# Designing a nanobody against a HicA family toxin

The target is a bacterial HicA family toxin from a type II toxin-antitoxin system.

Target sequence: MSKKEKLLRRFLSRPTDFTWDELVSLLGGFNFNLNNSSGSSHCCFVSGDDPSKVIRTCRPHPSPILKNYQIREIIKFLEEEELLP

Starting nanobody, numbered sequentially along the chain: EVQLVESGGGLVQAGDSLRLSCTASGRISSSALMAWFRQAPGKEREFVSVIRWFIGVTDYADSVRGRFSISADSAKNTVYLQMNSLKPEDTAVYYCAVRTVNNYRGISDEDKYDHWGQGTQVTVSS

Here is the predicted structure of the unmutated complex.
């Protein structure tokens, strides 16, 4: 099992210690790339395959660990977009 | 433009194993879905297996689940199909295909794939 597949499985388990950097790596595997060019608090990941597809979430502070609601909302997006088998 | 070339087909006996390769030339999106299809004589082309290129998440048709394993080596631009416990009903031309639409809607529909290889023959004798 690849490192990226293991990372996905861990994310889907709704972990309490998943970091922002891990999220950037995970979503990059789906060709969702971080777009913060405006410098605003409105962070988003934009699909390189379909620019109309956006995941809006921000780096948590002061800890880099994702909040539970961020994980749930991203999992919901992946499921609704049928990006998982 | 992406081009796909299958190899590794041949004549084998029931119960044998065989590994197919599909090498891509050109650029494939990191989120692309790469699939194997097969077509037996007189039958429609049918879905066999799929892999998400970079992440490596897989899925299989029920008829091959547990016997076939799809994998990828992105450094070699190659997808593999490991076929174990082969049966005469696995006899077919095997095709490699890719789609750049990255969702699973219609994953078993051959019309949803952008590029196809020319196929490699697998014959399983009893």
């Amino acid at each position: 099992m690849s490192k990226k597949e293991k990372l996905l499985r861990r994310f889907l388990s709704r972990p309490t210690d998943f970091t922002w950097d891990e999220l950037v790596s995970l979503l990059g595997g789906f060709n969702f790339n971080l777009n913060n060019s405006s410098g605003s608090s409105h962070c988003c990941f934009v699909s390189g395959d379909d620019p109309s597809k956006v995941i809006r979430t921000c780096r948590p502070h002061p800890s880099p660990i994702l909040k539970n609601y961020q994980i749930r909302e991203i999992i919901k997006f992946l499921e609704e977009e049928e990006l998982l088998p | 433009e992406v081009q796909l070339v299958e190899s590794g087909g041949g004549l084998v006996q029931a119960g044998d194993s065989l590994r197919l390769s599909c090498t891509a030339s050109g650029r494939i999106s990191s989120s692309a879905l790469m699939a194997w299809f097969r077509q037996a004589p007189g039958k429609e082309r049918e879905f066999v297996s799929v892999i998400r290129w970079f992440i490596g998440v897989t899925d299989y048709a029920d008829s091959v689940r547990g016997r076939f394993s799809i994998s990828a080596d992105s450094a070699k631009n190659t997808v593999y199909l490991q076929m174990n416990s082969l049966k005469p009903e696995d006899t077919a031309v095997y095709y490699c295909a890719v789609r750049t639409v990255n969702n699973y809607r219609g994953i078993s529909d051959e019309d949803k794939y952008d590029h196809w290889g020319q196929g490699t023959q697998v014959t399983v004798s009893s």

All structures and effects on binding described here are computed rather than measured.

## Trial 1: Phe54 to Trp, Tyr104 to Phe

Problem. How does the starting binder respond when one aromatic side chain grows and another loses its hydroxyl?

Solution. Predicted affinity is lower, and both swaps are dropped. Phe54 rests against target Lys4, which the larger Trp hardly reaches. Phe104 keeps the tyrosine's backbone hydrogen bond to target Glu82 and its packing on target Leu83, Leu84 and Pro85. The looser Lys4 contact may be the cost, but neighbouring contacts also shift, and neither swap is tested alone.

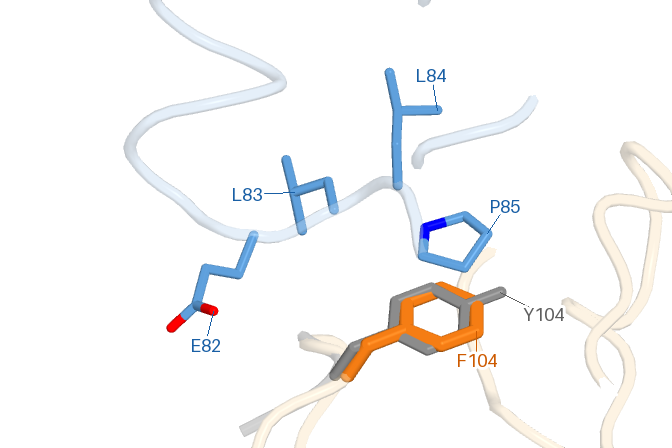
Tyr104 to Phe, with the old side chain gray, the new one orange, and target Glu82, Leu83, Leu84 and Pro85 blue. Here and below, any dashes link polar atoms that lie close in one sampled model; the text counts only contacts that most of the models share.

## Trial 2: Thr100 to His

Problem. What does an imidazole ring do at this position in the binder's CDR3 loop?

Solution. The modelled interaction gets weaker, so the starting design stays. Threonine and histidine both only graze target Asp49, and the contacts do not explain the loss.

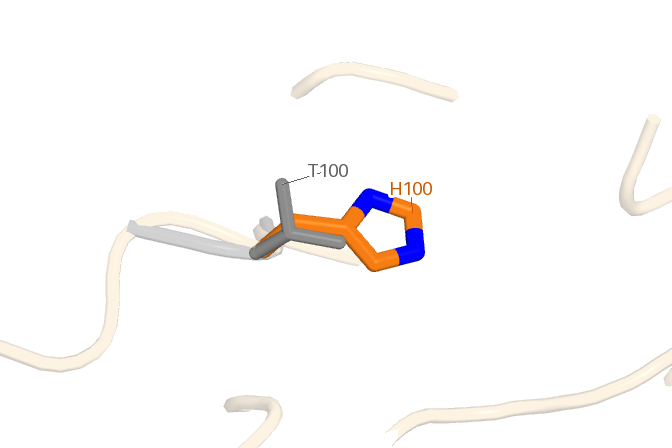
Thr100 to His, with no target residue close enough to draw.

## Trial 3: Ile55 to Phe, Asn103 to Ser

Problem. What follows from adding an aromatic ring to CDR2 and shortening a polar side chain in CDR3?

Solution. The modelled interface improves, and both swaps are carried forward. Ile55 touches target Gly29 and Phe30, and its backbone hydrogen-bonds to target Ser2. Phe55 gives up that bond but extends the packing to target Lys4, Leu8 and Leu26. Its broad ring plausibly fills this largely nonpolar patch between helices more fully.

Ser103 trades the asparagine's contact with target Glu82 for a hydrogen bond to the backbone of target Glu81. Either swap, or both, could supply the gain.

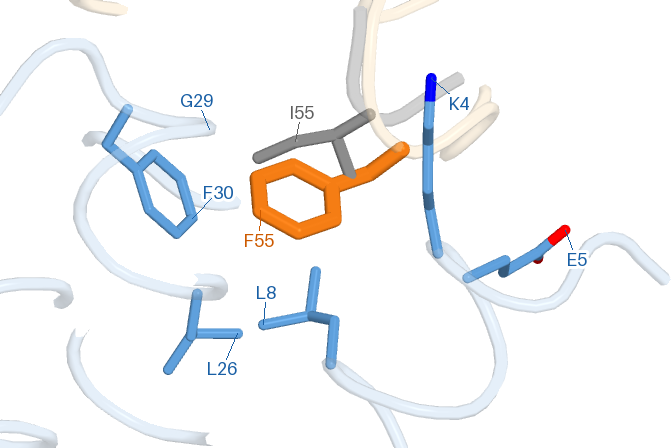
Ile55 to Phe among target Lys4, Glu5, Leu8, Leu26, Gly29 and Phe30.

## Trial 4: Ser30 to Gln, Asp59 to Met, Asn102 to Leu

Problem. How does the binder fare with one polar side chain lengthened and two made hydrophobic?

Solution. It is far less likely to bind, by the model, and the swaps are discarded. Asn102 hydrogen-bonds to the target's Asp49 and Phe30 backbone. Leucine preserves the packing there but can form neither bond. Gln30 still bonds to the backbone of target Gly28, and Met59 still lies against target Pro85. Leaving polar groups unpartnered beside the leucine may contribute, though the other swaps could also matter.

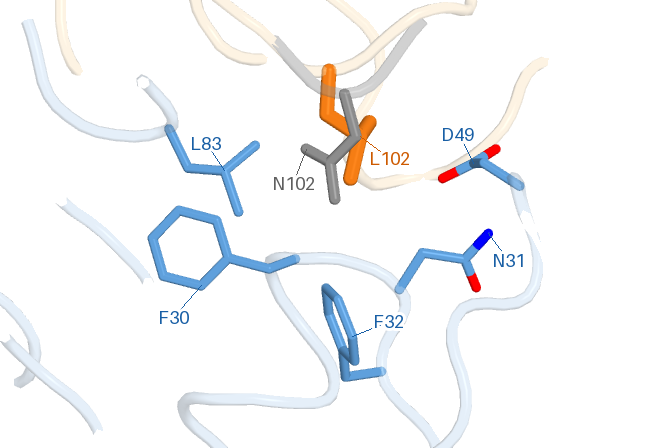
Asn102 to Leu beside target Phe30, Asn31, Phe32, Asp49 and Leu83.

## Trial 5: Asn102 to Pro, Tyr104 to Phe

Problem. What happens when CDR3 takes a rigid proline and sheds a hydroxyl?

Solution. The pair is expected to reduce affinity and is not kept. Pro102 stays against target Asp49 and Leu83 but loses the asparagine's hydrogen bonds and its packing on target Phe30. Phe104 again reproduces the tyrosine's contacts. This is the second setback involving Phe104, so the hydroxyl may matter in a way the contacts do not reveal.

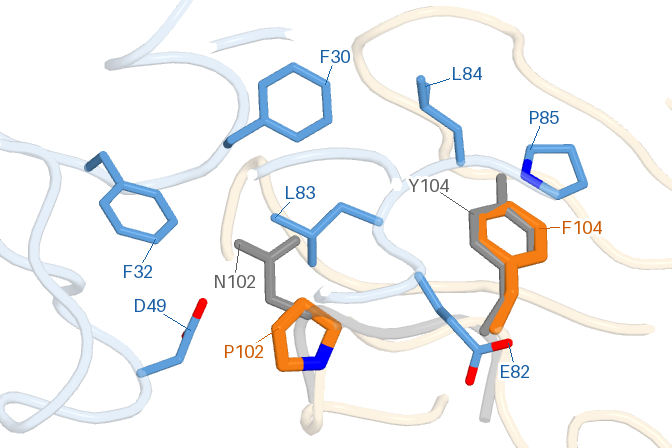
Tyr104 to Phe and Asn102 to Pro near target Phe30, Asp49 and Glu82 through Pro85.

## Trial 6: Phe55 to Tyr, Asp59 to Asn, Asn102 to Gln

Problem. Each replacement is a close chemical relative of the original. What is their joint effect?

Solution. The modelled interface deteriorates sharply, leaving the trial 3 design in place. Tyr55 keeps the ring's packing and adds a hydrogen bond to the backbone of target Leu26. Gln102 retains the asparagine's hydrogen bonds but no longer packs against target Phe30, and Asn59 slips away from target Pro85. The binder's Ser103 also loses its bond to target Glu81. A new hydrogen bond evidently need not mean a better overall fit.

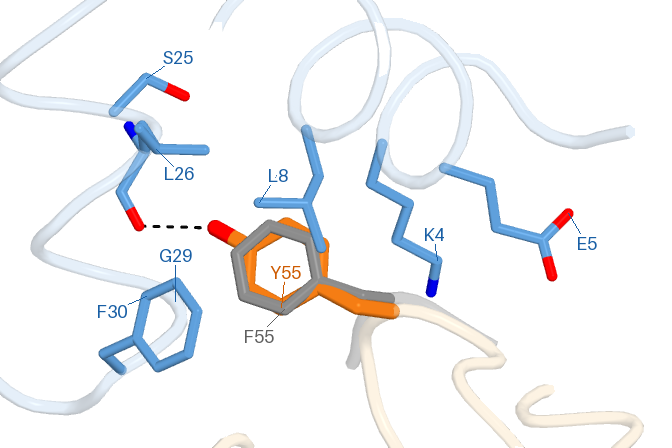
Phe55 to Tyr among target Lys4, Glu5, Leu8, Ser25, Leu26, Gly29 and Phe30.

## Trial 7: Phe54 to Val

Problem. How does a small branched side chain compare with the ring at binder position 54?

Solution. Predicted affinity is much lower, so Phe54 stays. In the best design so far, the ring covers target Lys4 and Gly29, whereas valine reaches only Lys4. Glycine has no side chain and leaves a flat stretch of helix exposed. Because this swap comes alone, it suggests that covering that stretch is valuable.

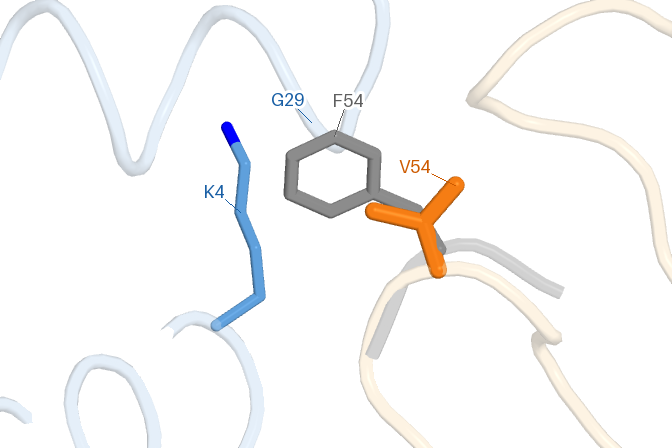
Phe54 to Val beside target Lys4 and Gly29.

## Trial 8: Met34 to Val, Val101 to Asn, Asn102 to Pro

Problem. What does Pro102 do alongside two swaps at positions with no lasting target contact?

Solution. The modelled interaction gets stronger, and all three swaps join the best design so far. Pro102 again sits against target Asp49 and Leu83 without the asparagine's hydrogen bonds. Val34 and Asn101 make no lasting contact, but the binder's Ser31 now touches target Phe30, and its Val57 touches target Glu5.

The hydrogen bonds at 102 are therefore dispensable in this setting. Proline restricts the backbone and may, with its new companions, hold the loop in a suitable shape. Given trial 5, it cannot take the credit alone.

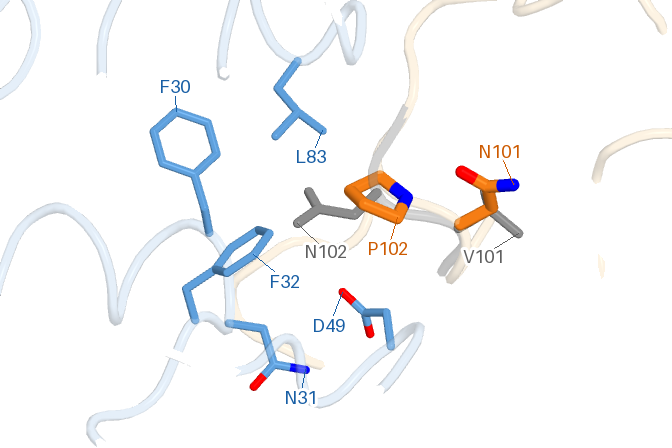
Asn102 to Pro and Val101 to Asn near target Phe30, Asn31, Phe32, Asp49 and Leu83.

## Trial 9: Phe54 to Tyr, Pro102 to His, Ser103 to Tyr

Problem. How does the interface respond to three polar aromatic side chains?

Solution. It deteriorates greatly in the model, and none is retained. Tyr54 and His102 touch the same target residues as their predecessors. Tyr103 presses against target Glu81 and Glu82, which serine only brushes in this design. Meanwhile, binder Arg52 loses its packing on target Phe30, and binder Tyr104 loses its packing on target Leu83. The added bulk may displace these neighbours.

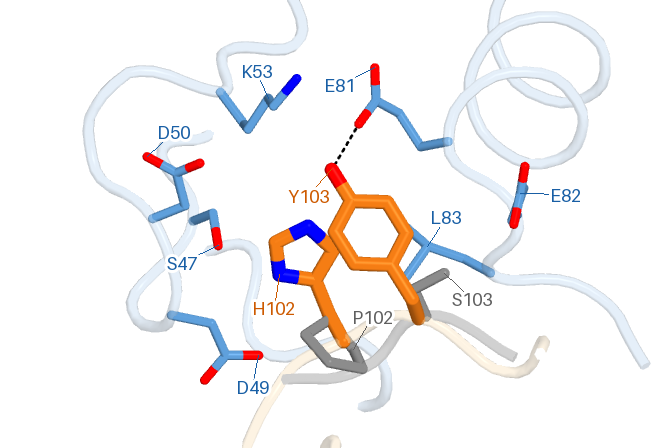
Ser103 to Tyr and Pro102 to His near target Asp49, Glu81, Glu82 and Leu83.

## Trial 10: Arg105 to Ser

Problem. What is the effect of removing a positive charge that faces an acidic part of the target?

Solution. Predicted affinity is about the same, and Arg105 stays. Arginine lies along target Glu82 and forms a salt bridge with it, while serine scarcely makes contact. The bridge seems to add little, perhaps because pairing the charges only just repays the cost of removing their surrounding water.

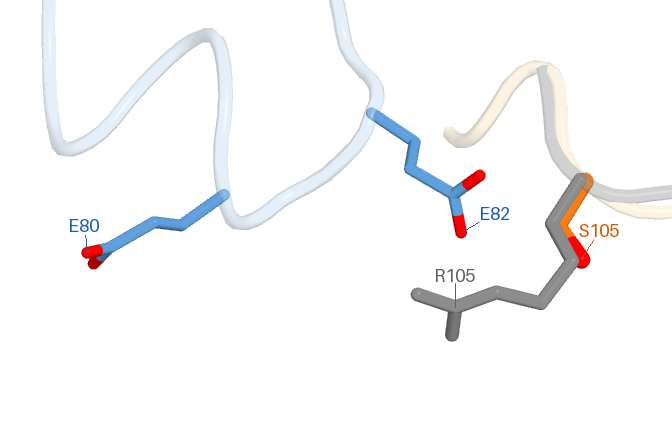
Arg105 to Ser beside target Glu80 and Glu82.

## Trial 11: Ser31 to Leu

Problem. What happens when a small polar residue in CDR1 becomes larger and hydrophobic?

Solution. By the model, the design is far less likely to bind, and the swap is dropped. Ser31 nestles against target Phe30 and Asn31 and hydrogen-bonds to target Asp49. With leucine, the binder cannot be placed reliably, so there are no new contacts to interpret. The site probably needs serine's small size, its hydroxyl, or both.

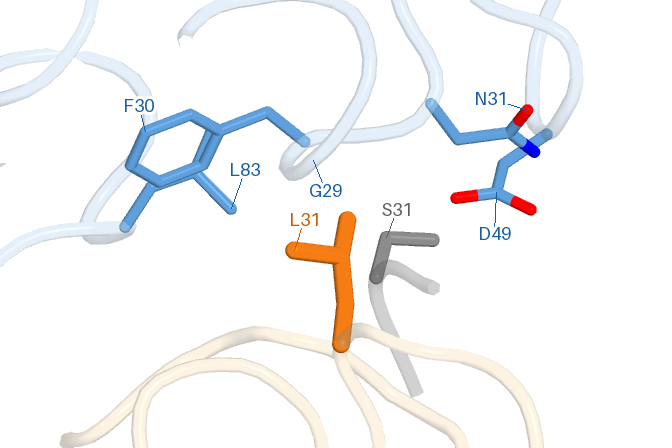
Ser31 to Leu with target Gly29, Phe30, Asn31, Asp49 and Leu83.

## Trial 12: Thr100 to Tyr

Problem. How does tyrosine fare at the position where histidine was tried?

Solution. This swap is expected to enhance affinity, and it is carried forward. Like threonine, tyrosine only skims target Asp49, so direct contacts offer no explanation. An effect on loop shape is possible, but the histidine result shows that not every ring will do.

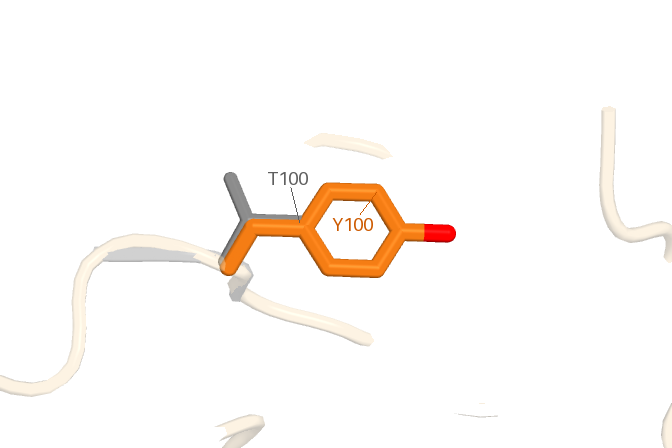
Thr100 to Tyr, with no target residue near enough to appear.

## Trial 13: Phe54 to Arg, Phe55 to Leu, Arg105 to Thr

Problem. What results from replacing both CDR2 phenylalanines while shortening residue 105?

Solution. The modelled interaction gets much weaker, and the swaps are set aside. Arg54 leaves target Gly29 and hardly meets target Lys4, whose positive charge it shares. Leu55 gains backbone hydrogen bonds to target Ser2 and Glu5 but loses target Leu8, Leu26 and Gly29. Thr105 replaces the salt bridge to target Glu82 with a hydrogen bond. Since losing that bridge changes little in trial 10, the missing rings are the likelier cause.

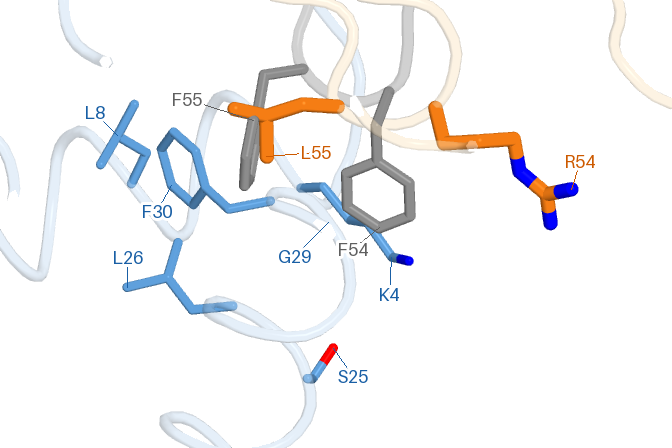
Phe55 to Leu and Phe54 to Arg among target Lys4, Leu8, Ser25, Leu26, Gly29 and Phe30.

## Trial 14: Ser31 to Ile, Arg52 to Asn, Ser108 to Gly

Problem. With one swap in each binding loop, which way does the prediction move?

Solution. Predicted affinity is far lower, so the best design so far is unchanged. Ile31 holds none of the serine's contacts. Arg52 leans on target Phe30 and hydrogen-bonds to the backbone of target Leu83, while the shorter asparagine does neither. Position 108 has no lasting contact before or after. Trial 11 makes position 31 a suspect, although losing Arg52 may add to the damage.

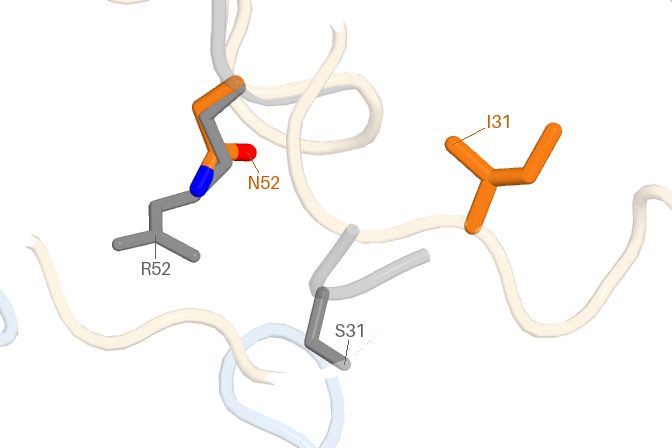
Ser31 to Ile and Arg52 to Asn, with the old binder laid onto the new pose and no target residue close enough to draw.

## Trial 15: Phe55 to Trp, Asp59 to Glu, Tyr100 to Gly

Problem. What if two CDR2 side chains grow and one in CDR3 is removed?

Solution. The modelled interface deteriorates markedly, and no swap is kept. Trp55 covers the same target residues as phenylalanine and adds a hydrogen bond to the backbone of target Gly29. Positions 59 and 100 remain on the fringe. However, binder Ser31 and Arg52 lose packing on target Asn31 and Phe30, respectively. The bigger ring may nudge the binder aside, or glycine may undo the benefit of Tyr100.

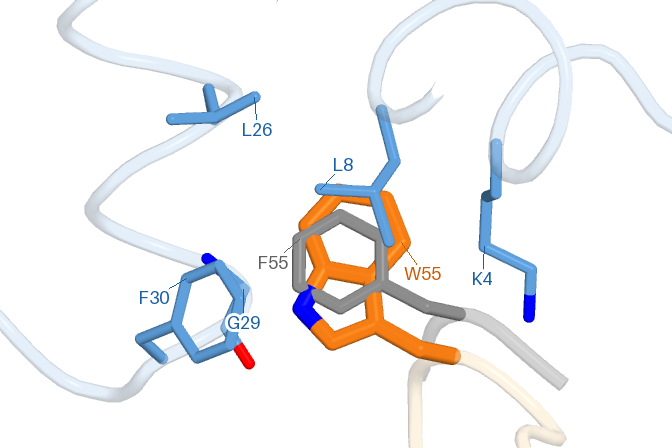
Phe55 to Trp among target Lys4, Leu8, Leu26, Gly29 and Phe30.

## Trial 16: Ser31 to Ile, Tyr100 to Glu, Tyr104 to Phe

Problem. How does the binder fare when three hydroxyl-bearing residues are replaced?

Solution. The model finds it much less likely to bind, and the swaps are rejected. No dependable arrangement of the complex emerges, so the fate of Ser31's bond to target Asp49 and Tyr104's hold on the target's tail is unknown. Bulk at 31 is again a plausible cause, and Glu100 could also bring negative charge near target Asp49.

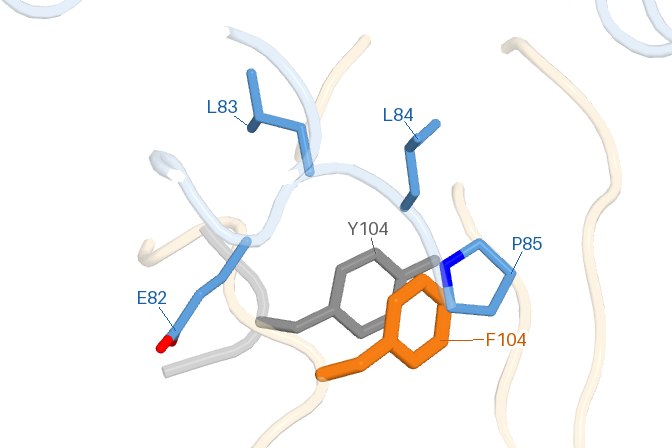
Tyr104 to Phe with target Glu82, Leu83, Leu84 and Pro85.

## Trial 17: Ser31 to Gln, Phe55 to Tyr, Ser103 to Glu

Problem. All three new side chains can form hydrogen bonds. What do they do together?

Solution. They are expected to reduce affinity greatly and are not adopted. The binder's placement is again too uncertain to give contacts. Glutamine may be too long for the niche where Ser31 meets target Asp49, despite being polar. Glu103 might also be repelled, since the serine it replaces bonds to the backbone of target Glu81, within an acidic stretch.

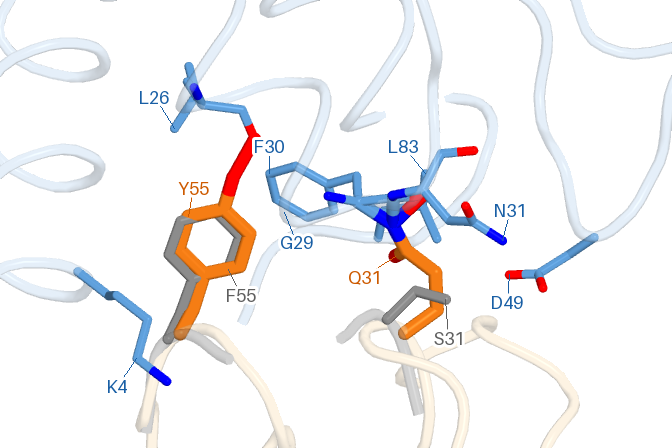
Phe55 to Tyr and Ser31 to Gln with target Lys4, Leu26, Gly29, Phe30, Asn31, Asp49 and Leu83.

## Trial 18: Ala32 to Gly, Phe54 to Val, Ser103 to Thr

Problem. How does Val54 perform when accompanied by two changes of a single methyl group?

Solution. The modelled interaction gets far weaker, and all three are dropped. As in trial 7, valine keeps target Lys4 but loses target Gly29, which may be enough to explain the result. Thr103 exchanges the serine's bond to target Glu81 for packing on target Glu82. Binder position 32 makes no lasting contact in either form.

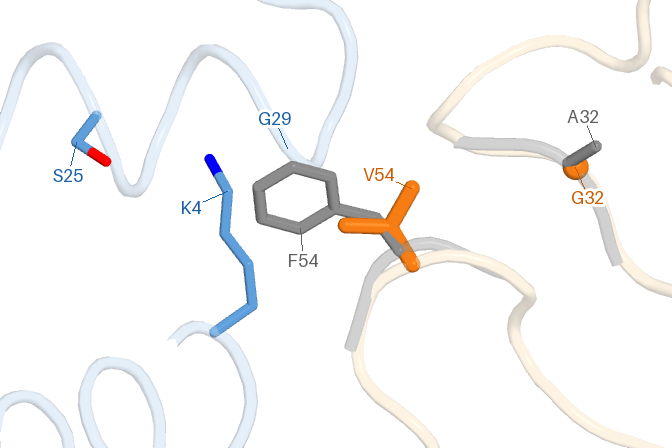
Phe54 to Val and Ala32 to Gly near target Lys4, Ser25 and Gly29.

## Trial 19: Ser29 to Asp, Ser103 to Thr, Tyr104 to Ile

Problem. What comes of an acid in CDR1 and two branched side chains in CDR3?

Solution. Predicted affinity falls steeply, and the swaps are not kept. Ser29 only brushes target Asn31, whereas Asp29 puts a negative charge close to target Asp49. Ile104 preserves the backbone bond to target Glu82 and still touches target Pro85, but loses target Leu83 and Leu84. The hydrogen bond from position 103 moves from the backbone of target Glu81 to that of Glu82. Repulsion and lost ring packing are both plausible causes.

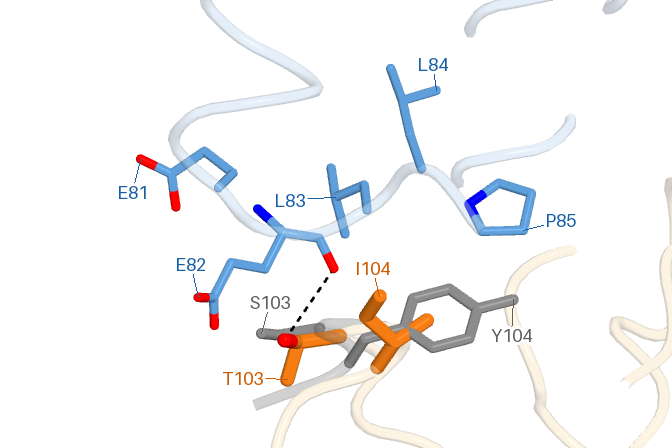
Tyr104 to Ile and Ser103 to Thr beside target Glu81 through Pro85.

## The final design

The overall best is the design from trial 12. It carries Met34 to Val, Ile55 to Phe, Thr100 to Tyr, Val101 to Asn, Asn102 to Pro and Asn103 to Ser. Its predicted affinity is far higher than that of the starting nanobody, and its interface is modelled with confidence.

Final sequence: EVQLVESGGGLVQAGDSLRLSCTASGRISSSALVAWFRQAPGKEREFVSVIRWFFGVTDYADSVRGRFSISADSAKNTVYLQMNSLKPEDTAVYYCAVRYNPSYRGISDEDKYDHWGQGTQVTVSS

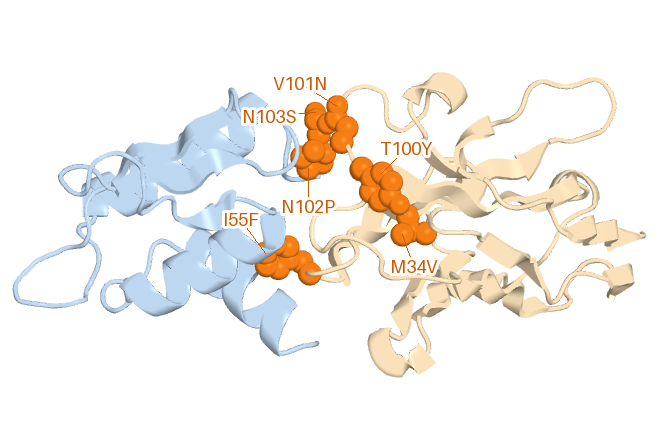
The whole final complex, with the target pale blue, the binder pale orange and the side chains that differ from the start as orange spheres.

## What this target wants from a binder

Against the target's helical patch of Lys4, Leu8, Leu26, Gly29 and Phe30, the predictions favor phenylalanine at binder positions 54 and 55. Valine at 54 is costly by itself. Larger, more polar or other nonaromatic replacements for these rings also fare poorly, though always alongside other swaps.

At binder position 31, they favor a small serine that fits against target Phe30 and Asn31 and bonds to target Asp49. At the target's tail, they favor Tyr104, whose backbone pairs with target Glu82 while its ring covers target Leu83 through Pro85. The binder's long Arg52 and small Ser103 add hydrogen bonds to the target backbone nearby. Tyr100 helps without a clear contact, and Pro102 is favored together with Val34 and Asn101. The salt bridge from binder Arg105 appears optional.

The predictions argue most directly against bulk at binder position 31 and loss of the ring at 54. More tentatively, they discourage crowding positions 102 and 103, replacing Tyr104, and placing acidic side chains near the target's Asp49 or its run of glutamates from Glu80 to Glu82.